# Substitutions in an antibody Fv designed against nucleoside 2-deoxyribosyltransferase

The target is nucleoside 2-deoxyribosyltransferase from Actinomycetes.

Target sequence: MVTLTICGSARHRAAIHQTGRLLGDAGFVVLTPPLHRIDELTAGQPAEAKELAWKGATFAHLNRIVKADVVFIVNPDGYLGSSTTLELGYAVALGKLVGAMMPDANELARGVLFDLVLHCKEVDLAVAELTNRLSPMAGKWPRT

Starting Fv, numbered sequentially along each chain: VH: QVQLQESGAEVMKPGASVKISCKATGYTSGSIYIEWVKQRPGHGLEWIGEIEIEEGSPYYNEKFKGKATFTADTSSNTAYMQLSSLTSEDSAVYYCARWQQGTKYWGQGTTLTVSS VL: DIELTQSPATLSVTPGDSVSLSCRASQSIRNNLHWYQQKSHESPRLLIKYATTLLSGIPSRFSGSGSGTDFTLSINSVETEDFGMYFCQQSKSIPLTFGGGTKLEIK

Predicted complex (target, then binder):
Amino acid sequence: MVTLTICGSARHRAAIHQTGRLLGDAGFVVLTPPLHRIDELTAGQPAEAKELAWKGATFAHLNRIVKADVVFIVNPDGYLGSSTTLELGYAVALGKLVGAMMPDANELARGVLFDLVLHCKEVDLAVAELTNRLSPMAGKWPRT
Amino acid sequence: QVQLQESGAEVMKPGASVKISCKATGYTSGSIYIEWVKQRPGHGLEWIGEIEIEEGSPYYNEKFKGKATFTADTSSNTAYMQLSSLTSEDSAVYYCARWQQGTKYWGQGTTLTVSS
Amino acid sequence: DIELTQSPATLSVTPGDSVSLSCRASQSIRNNLHWYQQKSHESPRLLIKYATTLLSGIPSRFSGSGSGTDFTLSINSVETEDFGMYFCQQSKSIPLTFGGGTKLEIK
Repeated sequence: MVTLTICGSARHRAAIHQTGRLLGDAGFVVLTPPLHRIDELTAGQPAEAKELAWKGATFAHLNRIVKADVVFIVNPDGYLGSSTTLELGYAVALGKLVGAMMPDANELARGVLFDLVLHCKEVDLAVAELTNRLSPMAGKWPRT
Repeated sequence: QVQLQESGAEVMKPGASVKISCKATGYTSGSIYIEWVKQRPGHGLEWIGEIEIEEGSPYYNEKFKGKATFTADTSSNTAYMQLSSLTSEDSAVYYCARWQQGTKYWGQGTTLTVSS
Repeated sequence: DIELTQSPATLSVTPGDSVSLSCRASQSIRNNLHWYQQKSHESPRLLIKYATTLLSGIPSRFSGSGSGTDFTLSINSVETEDFGMYFCQQSKSIPLTFGGGTKLEIK
């Protein structure tokens, strides 16, 4: 069974949510990023508490990337953001297969790191294409 | 196999609040999304919204914002829906539902009766 | 919101008849359409996902067709256990929406 970890900018939280639903519906094990705004959840807390919350959320999602067979970037407009860029670099360092909805809009240095670019701006089309490509290739990304 | 167990039927007075639970049991892996659906005689099925259990990230149908509030308890794999300021329009059967590995599972339904 | 219109509202048939139920979307939903059966006093049961994919354990007399805006659920040779309500649901856009239903009843 293929495990996918989704990454993407919070600006795309609706697309990330729908991608997670649709990939789960398709039979993948899907790990989704935190979609809550940590700043809102820690409003009124001391700086130390906010930093611990950010550290916890950040490492939790890095651990989801460790568990992944595939890391999938939800970037329907080609945008990644700084957190997603960090996660991309981590995935590449771990040798994960990296897929993206679209090419990177802003930097070739990020875009060349995508192993698979679907060229699909709509989530349902991207999920359908990803499902087609990954089913025959499930044995190529063993989970260890 | 996944099963969804809802809390029992409720009889409530207008203006009260009620909290309906939906417990997911059996095999669970990855992110868990629990949908909530309202069914009134003559009004068909209405999607209220959904919540992802671990992060507690709810999405509401705009029609139900302010009426329904979703929460979750990750340790028990239980989703909750609170309905506030009850009126007779809230009398219905409420279902929870979930996709898992290409299959759709439904709870048994919770009947809510709001009577003066 | 994407509106789903089901027709007819009621079908009265004799076991052995073949029927078609219509679901029409207010805008293209491609194949993001699902069909449910609901018998009296029971939860809905998924029959067909993504317009055409029959769920495991559902009799082969059920089939789905269509894409875009026009969708059909077909039942070849209706059996007595098939009577009840049938709903379509779209999953293309939030909020998810259901059709008003078609009642399949015995003549």

All structures and binding effects described here are computed predictions, not measurements.

1. With heavy-chain Glu55→Lys, binding is expected to decrease relative to the parent, here the starting Fv. In CDR-H2, Glu55 forms a salt bridge with target Arg64, rests against Pro34 and makes a backbone hydrogen bond to His36. The lysine variant cannot be placed reliably on the target, plausibly because it replaces an attraction to Arg64 with repulsion. Glutamate stays.

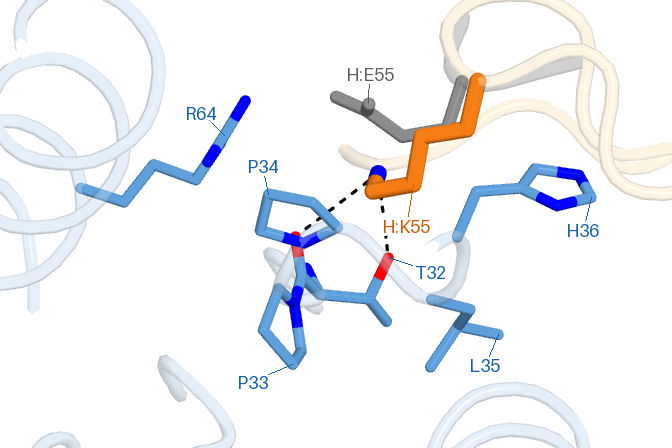
Heavy-chain Glu55→Lys near target Pro34, His36 and Arg64, with the old side chain in gray, the new one in orange and target residues in blue. In every panel, a dashed line is a polar contact in that particular model; some don't hold up in repeat predictions, and the text doesn't count them.

2. Heavy-chain Tyr59→Thr compromises predicted affinity. The tyrosine, also in CDR-H2, lies against Arg13 and His17 on a target helix. With threonine there is no trustworthy model of the complex, so any explanation is tentative, but a short, branched side chain probably cannot cover the surface that the ring does. The parent is unchanged.

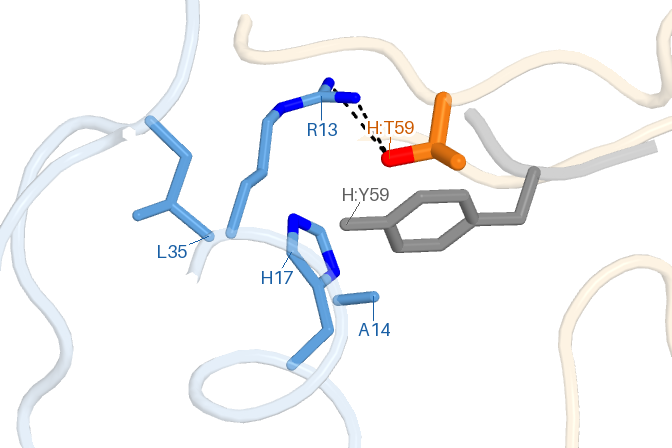
Heavy-chain Tyr59→Thr with target Arg13, Ala14, His17 and Leu35.

3. Light-chain Ser91→Thr gives a predicted gain in affinity. This CDR-L3 residue only grazes target Gln18 and Arg21, both before and after, so the contacts do not explain the gain. Threonine keeps the hydroxyl and adds a methyl group, which might help settle the loop. This variant becomes the parent.

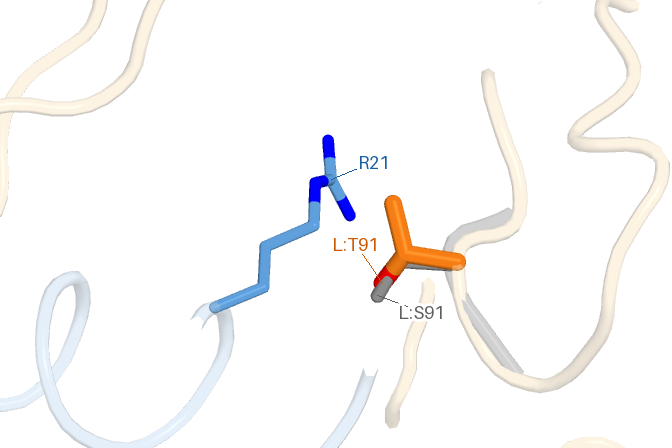
Light-chain Ser91→Thr beside target Arg21.

4. Light-chain Asn32→Tyr makes the Fv bind far better in the prediction. In CDR-L1, the asparagine touches and hydrogen-bonds to target Asp124. Tyrosine still leans on Asp124, now bonding to its backbone, and also reaches Leu22. The likely benefit is a ring that covers nonpolar surface while retaining a polar anchor.

Elsewhere, heavy-chain Tyr33 and light-chain Tyr50 gain hydrogen bonds to the backbones of target His17 and Asp25, respectively, and heavy-chain Glu55 pairs with target Arg13. Heavy-chain Tyr59 loses a bond to the Arg13 backbone, and light-chain Lys92 loses its salt bridge with target Glu122. Tyr32 is carried forward.

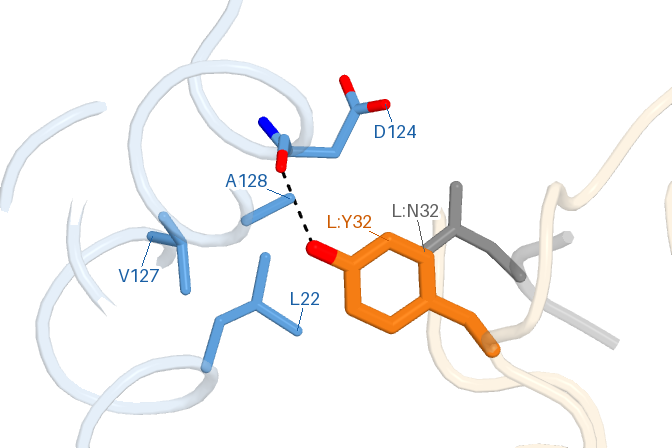
Light-chain Asn32→Tyr with target Leu22, Asp124, Val127 and Ala128.

5. After heavy-chain Pro58→Ala, the Fv is expected to gain affinity over the parent. Neither residue makes lasting contact with the target, so the effect is presumably indirect: removing the proline ring may let CDR-H2 adjust. Consistent with that, heavy-chain Glu55 trades its salt bridge with target Arg13 for one with Arg64 and settles against Pro33, while heavy-chain Ser57 gains a hydrogen bond to target His17. Light-chain Tyr50 loses contacts with target Asp25 and Ala26. Ala58 joins the parent.

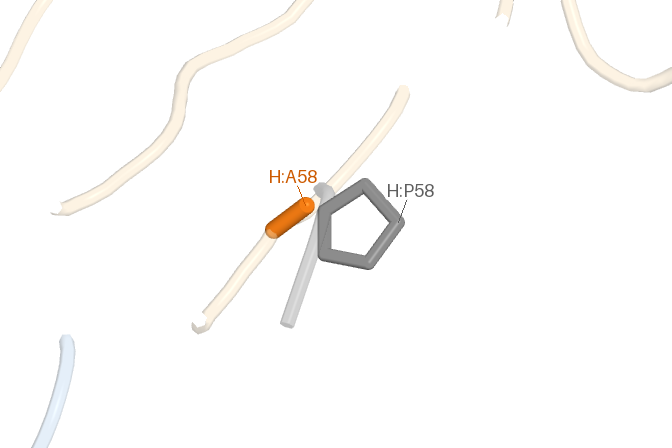
Heavy-chain Pro58→Ala, with no target residue near enough to be drawn.

6. Given heavy-chain Ser31→Gly, predicted binding drops sharply. This CDR-H1 serine makes a backbone-to-backbone hydrogen bond with Val30 on a target strand, along with further hydrogen bonds to Val30 and Thr32. Glycine merely brushes Val30. Heavy-chain Tyr33 also loses its bond to the target His17 backbone, and heavy-chain Glu54 its salt bridge with target Arg64. Removing the hydroxyl and loosening the main chain probably undoes an anchor that positions neighbouring residues too. Serine is retained.

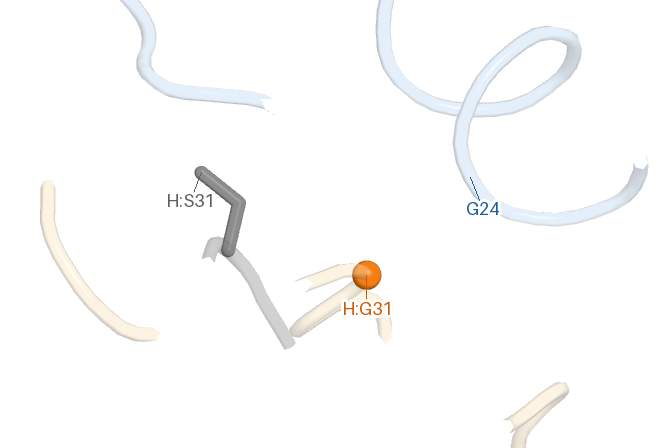
Heavy-chain Ser31→Gly near target Gly24, with the old binder superimposed on the new pose.

7. With light-chain Ile94→Val, binding is expected to fall below that of the parent. The CDR-L3 isoleucine sits against target Gln18, whereas valine, one carbon shorter, makes only glancing contact with Gln18 and Arg21. That lost reach is the simplest explanation, although heavy-chain Glu55 also loses a backbone hydrogen bond to target Arg37. Added contact between heavy-chain Ser57 and target His17 evidently does not compensate, and isoleucine stays.

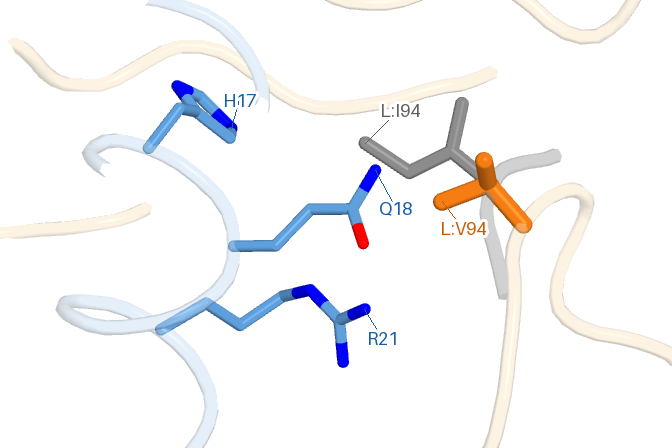
Light-chain Ile94→Val with target His17, Gln18 and Arg21.

8. Light-chain Tyr32→Glu severely compromises predicted affinity. Where tyrosine covers target Leu22 and bonds to the Asp124 backbone, glutamate leaves the complex without a dependable binding orientation. It would remove the ring and bring a negative charge close to Asp124. Together with the asparagine result, this suggests that the site accepts a neutral polar group, prefers an aromatic one and disfavors an acid. The parent keeps Tyr32.

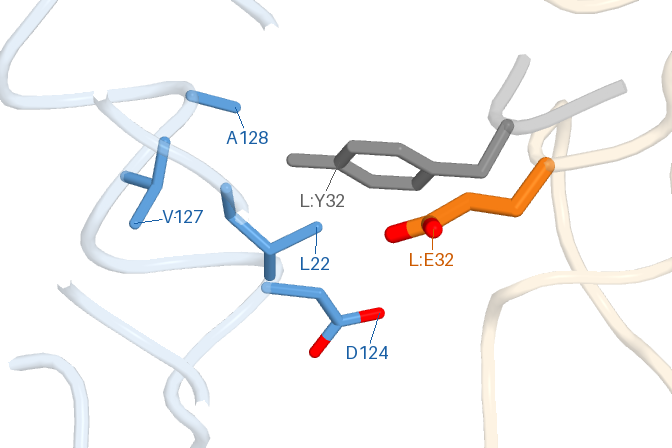
Light-chain Tyr32→Glu with target Leu22, Asp124, Val127 and Ala128.

9. Heavy-chain Gly56→Phe brings essentially no change in predicted affinity. The CDR-H2 glycine scarcely reaches target Arg37, while phenylalanine lies against it, and heavy-chain Ser57 adds contact with target His17. Aromatic rings often pair well with arginine, but this contact on a target loop may be too peripheral to matter. The substitution is not adopted.

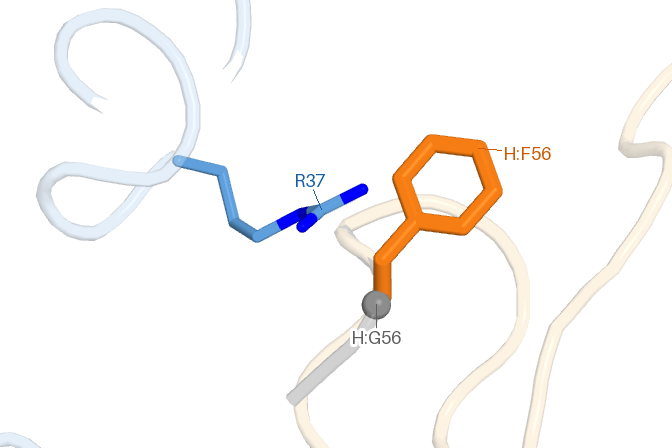
Heavy-chain Gly56→Phe beside target Arg37.

10. Light-chain Leu55→Glu leaves the Fv binding about as well as the parent in the prediction. Neither side chain at this CDR-L2 position engages the target consistently, which probably explains why exchanging a hydrophobic group for a charge has so little effect. Leucine remains.

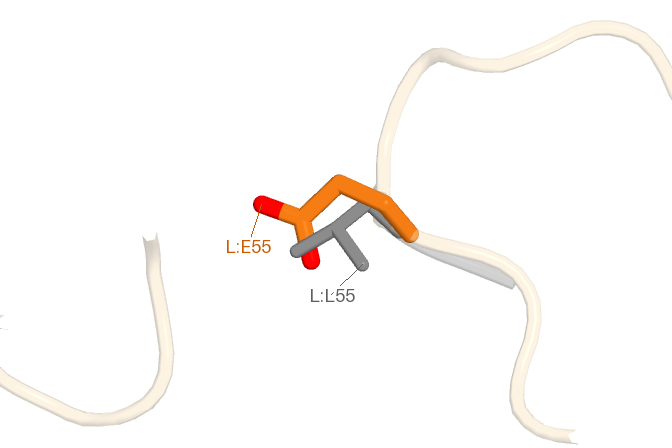
Light-chain Leu55→Glu, with no target residue within drawing range.

11. After heavy-chain Gln100→His, affinity is expected to be on a par with the parent. Although the position lies in CDR-H3, neither residue holds a contact with the target. Heavy-chain Ser57 again moves against target His17, with no apparent benefit. Glutamine is kept.

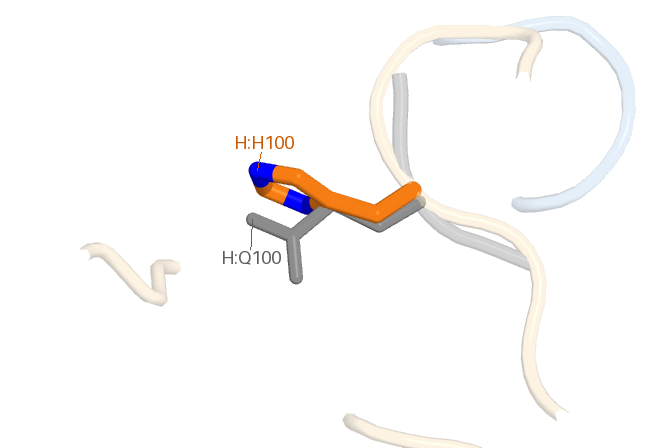
Heavy-chain Gln100→His, with no target residue close enough to show.

12. Given light-chain Thr91→Lys, predicted binding stays about level. In the current parent, Thr91 makes a backbone hydrogen bond to target Arg21. Lysine preserves it and adds a salt bridge with target Asp25, but heavy-chain Trp99 loses its own hydrogen bond to that aspartate. One partner for Asp25 seems simply to replace another, so the new ion pair brings no net gain. Threonine stays.

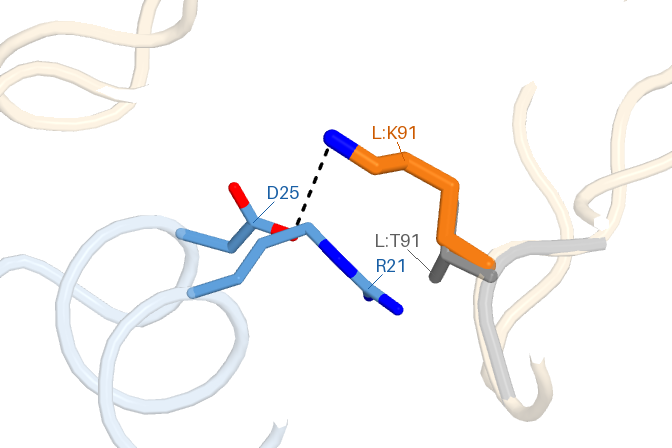
Light-chain Thr91→Lys with target Arg21 and Asp25.

13. With heavy-chain Tyr59→Leu, binding is expected to decrease steeply. By now the tyrosine lies against target Ala14 and His17 and hydrogen-bonds to the Ala14 backbone. Leucine keeps both contacts but loses the bond. The changes spread: heavy-chain Trp99 loses its bond to target Asp25, and light-chain Thr91 and Leu96 lose their hold on target Arg21. Heavy-chain Glu35 gains a salt bridge with Arg21 and heavy-chain Ser57 gains contacts with His17, but these appear insufficient. Since threonine also fares worse, the position probably needs tyrosine's combination of ring and far-reaching hydroxyl. Tyr59 is retained.

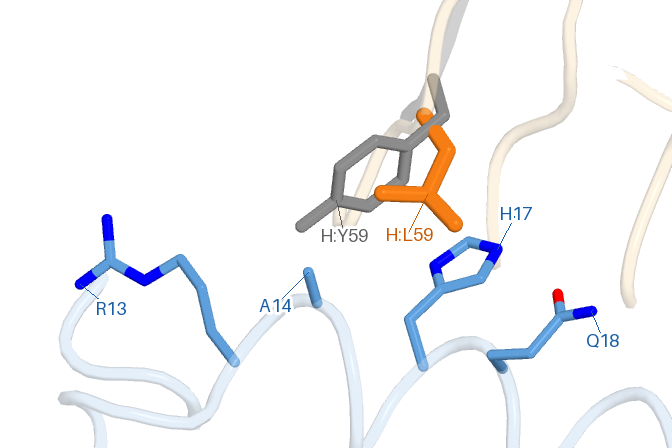
Heavy-chain Tyr59→Leu with target Arg13, Ala14, His17 and Gln18.

14. Heavy-chain Gly56→Arg leaves predicted affinity essentially intact. Where glycine hardly meets target Arg37, arginine puts a second positive charge close to it, and heavy-chain Ser57 once more gains contact with target His17. With phenylalanine also neutral, the position looks permissive, perhaps because solvent screens the charges and leaves room for bulk. The parent keeps glycine.

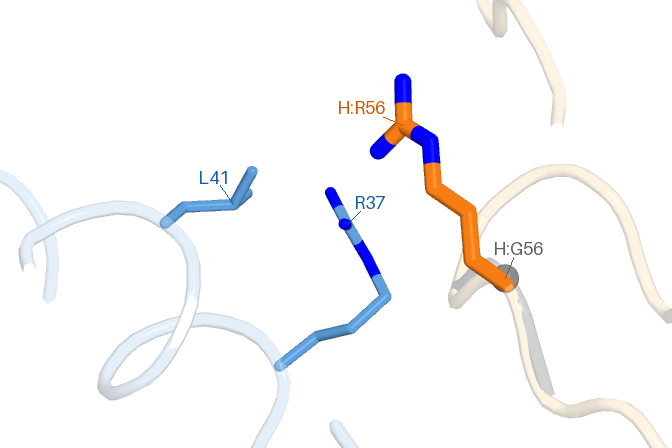
Heavy-chain Gly56→Arg with target Arg37 and Leu41.

The best design overall carries light-chain Ser91→Thr, light-chain Asn32→Tyr and heavy-chain Pro58→Ala. It is predicted to bind far better than the starting Fv, with a confidently modelled interface.

Final sequence: VH: QVQLQESGAEVMKPGASVKISCKATGYTSGSIYIEWVKQRPGHGLEWIGEIEIEEGSAYYNEKFKGKATFTADTSSNTAYMQLSSLTSEDSAVYYCARWQQGTKYWGQGTTLTVSS VL: DIELTQSPATLSVTPGDSVSLSCRASQSIRNYLHWYQQKSHESPRLLIKYATTLLSGIPSRFSGSGSGTDFTLSINSVETEDFGMYFCQQTKSIPLTFGGGTKLEIK

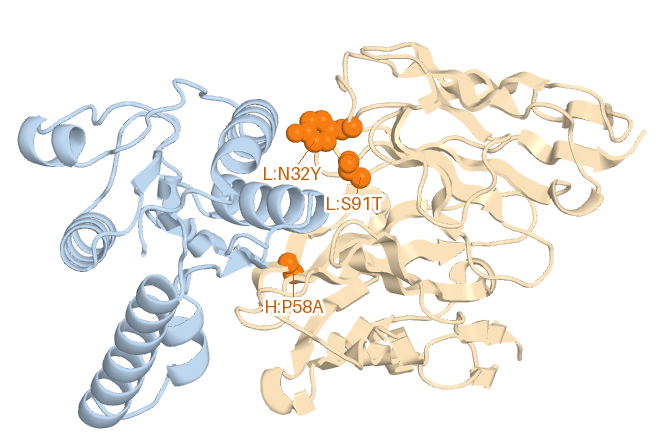
The final complex, with the target in pale blue, the binder in pale orange and side chains that differ from the start as orange spheres.

Against this target, the predictions favor tyrosines that combine surface coverage with a hydrogen bond to the backbone: light-chain Tyr32 at target Leu22 and Asp124, and heavy-chain Tyr59 at target Ala14 and His17. They also favor a serine at heavy-chain 31 to bond with target Val30 and Thr32, an acid at heavy-chain 55 facing target Arg64, and isoleucine's reach at light-chain 94 against target Gln18. Threonine is preferred to serine at light-chain 91, and alanine to proline at heavy-chain 58. Heavy-chain Tyr33 and Glu50 at target His17 and Arg21, and heavy-chain Trp99 at target Asp25, also support the modelled interface, though none is tested by substitution.

The predictions argue against trimming side chains at heavy-chain 31 and 59 or light-chain 94, and against like charges at heavy-chain 55 or light-chain 32. The substitutions tried at heavy-chain 56 and 100 and light-chain 55 are tolerated but bring no predicted gain.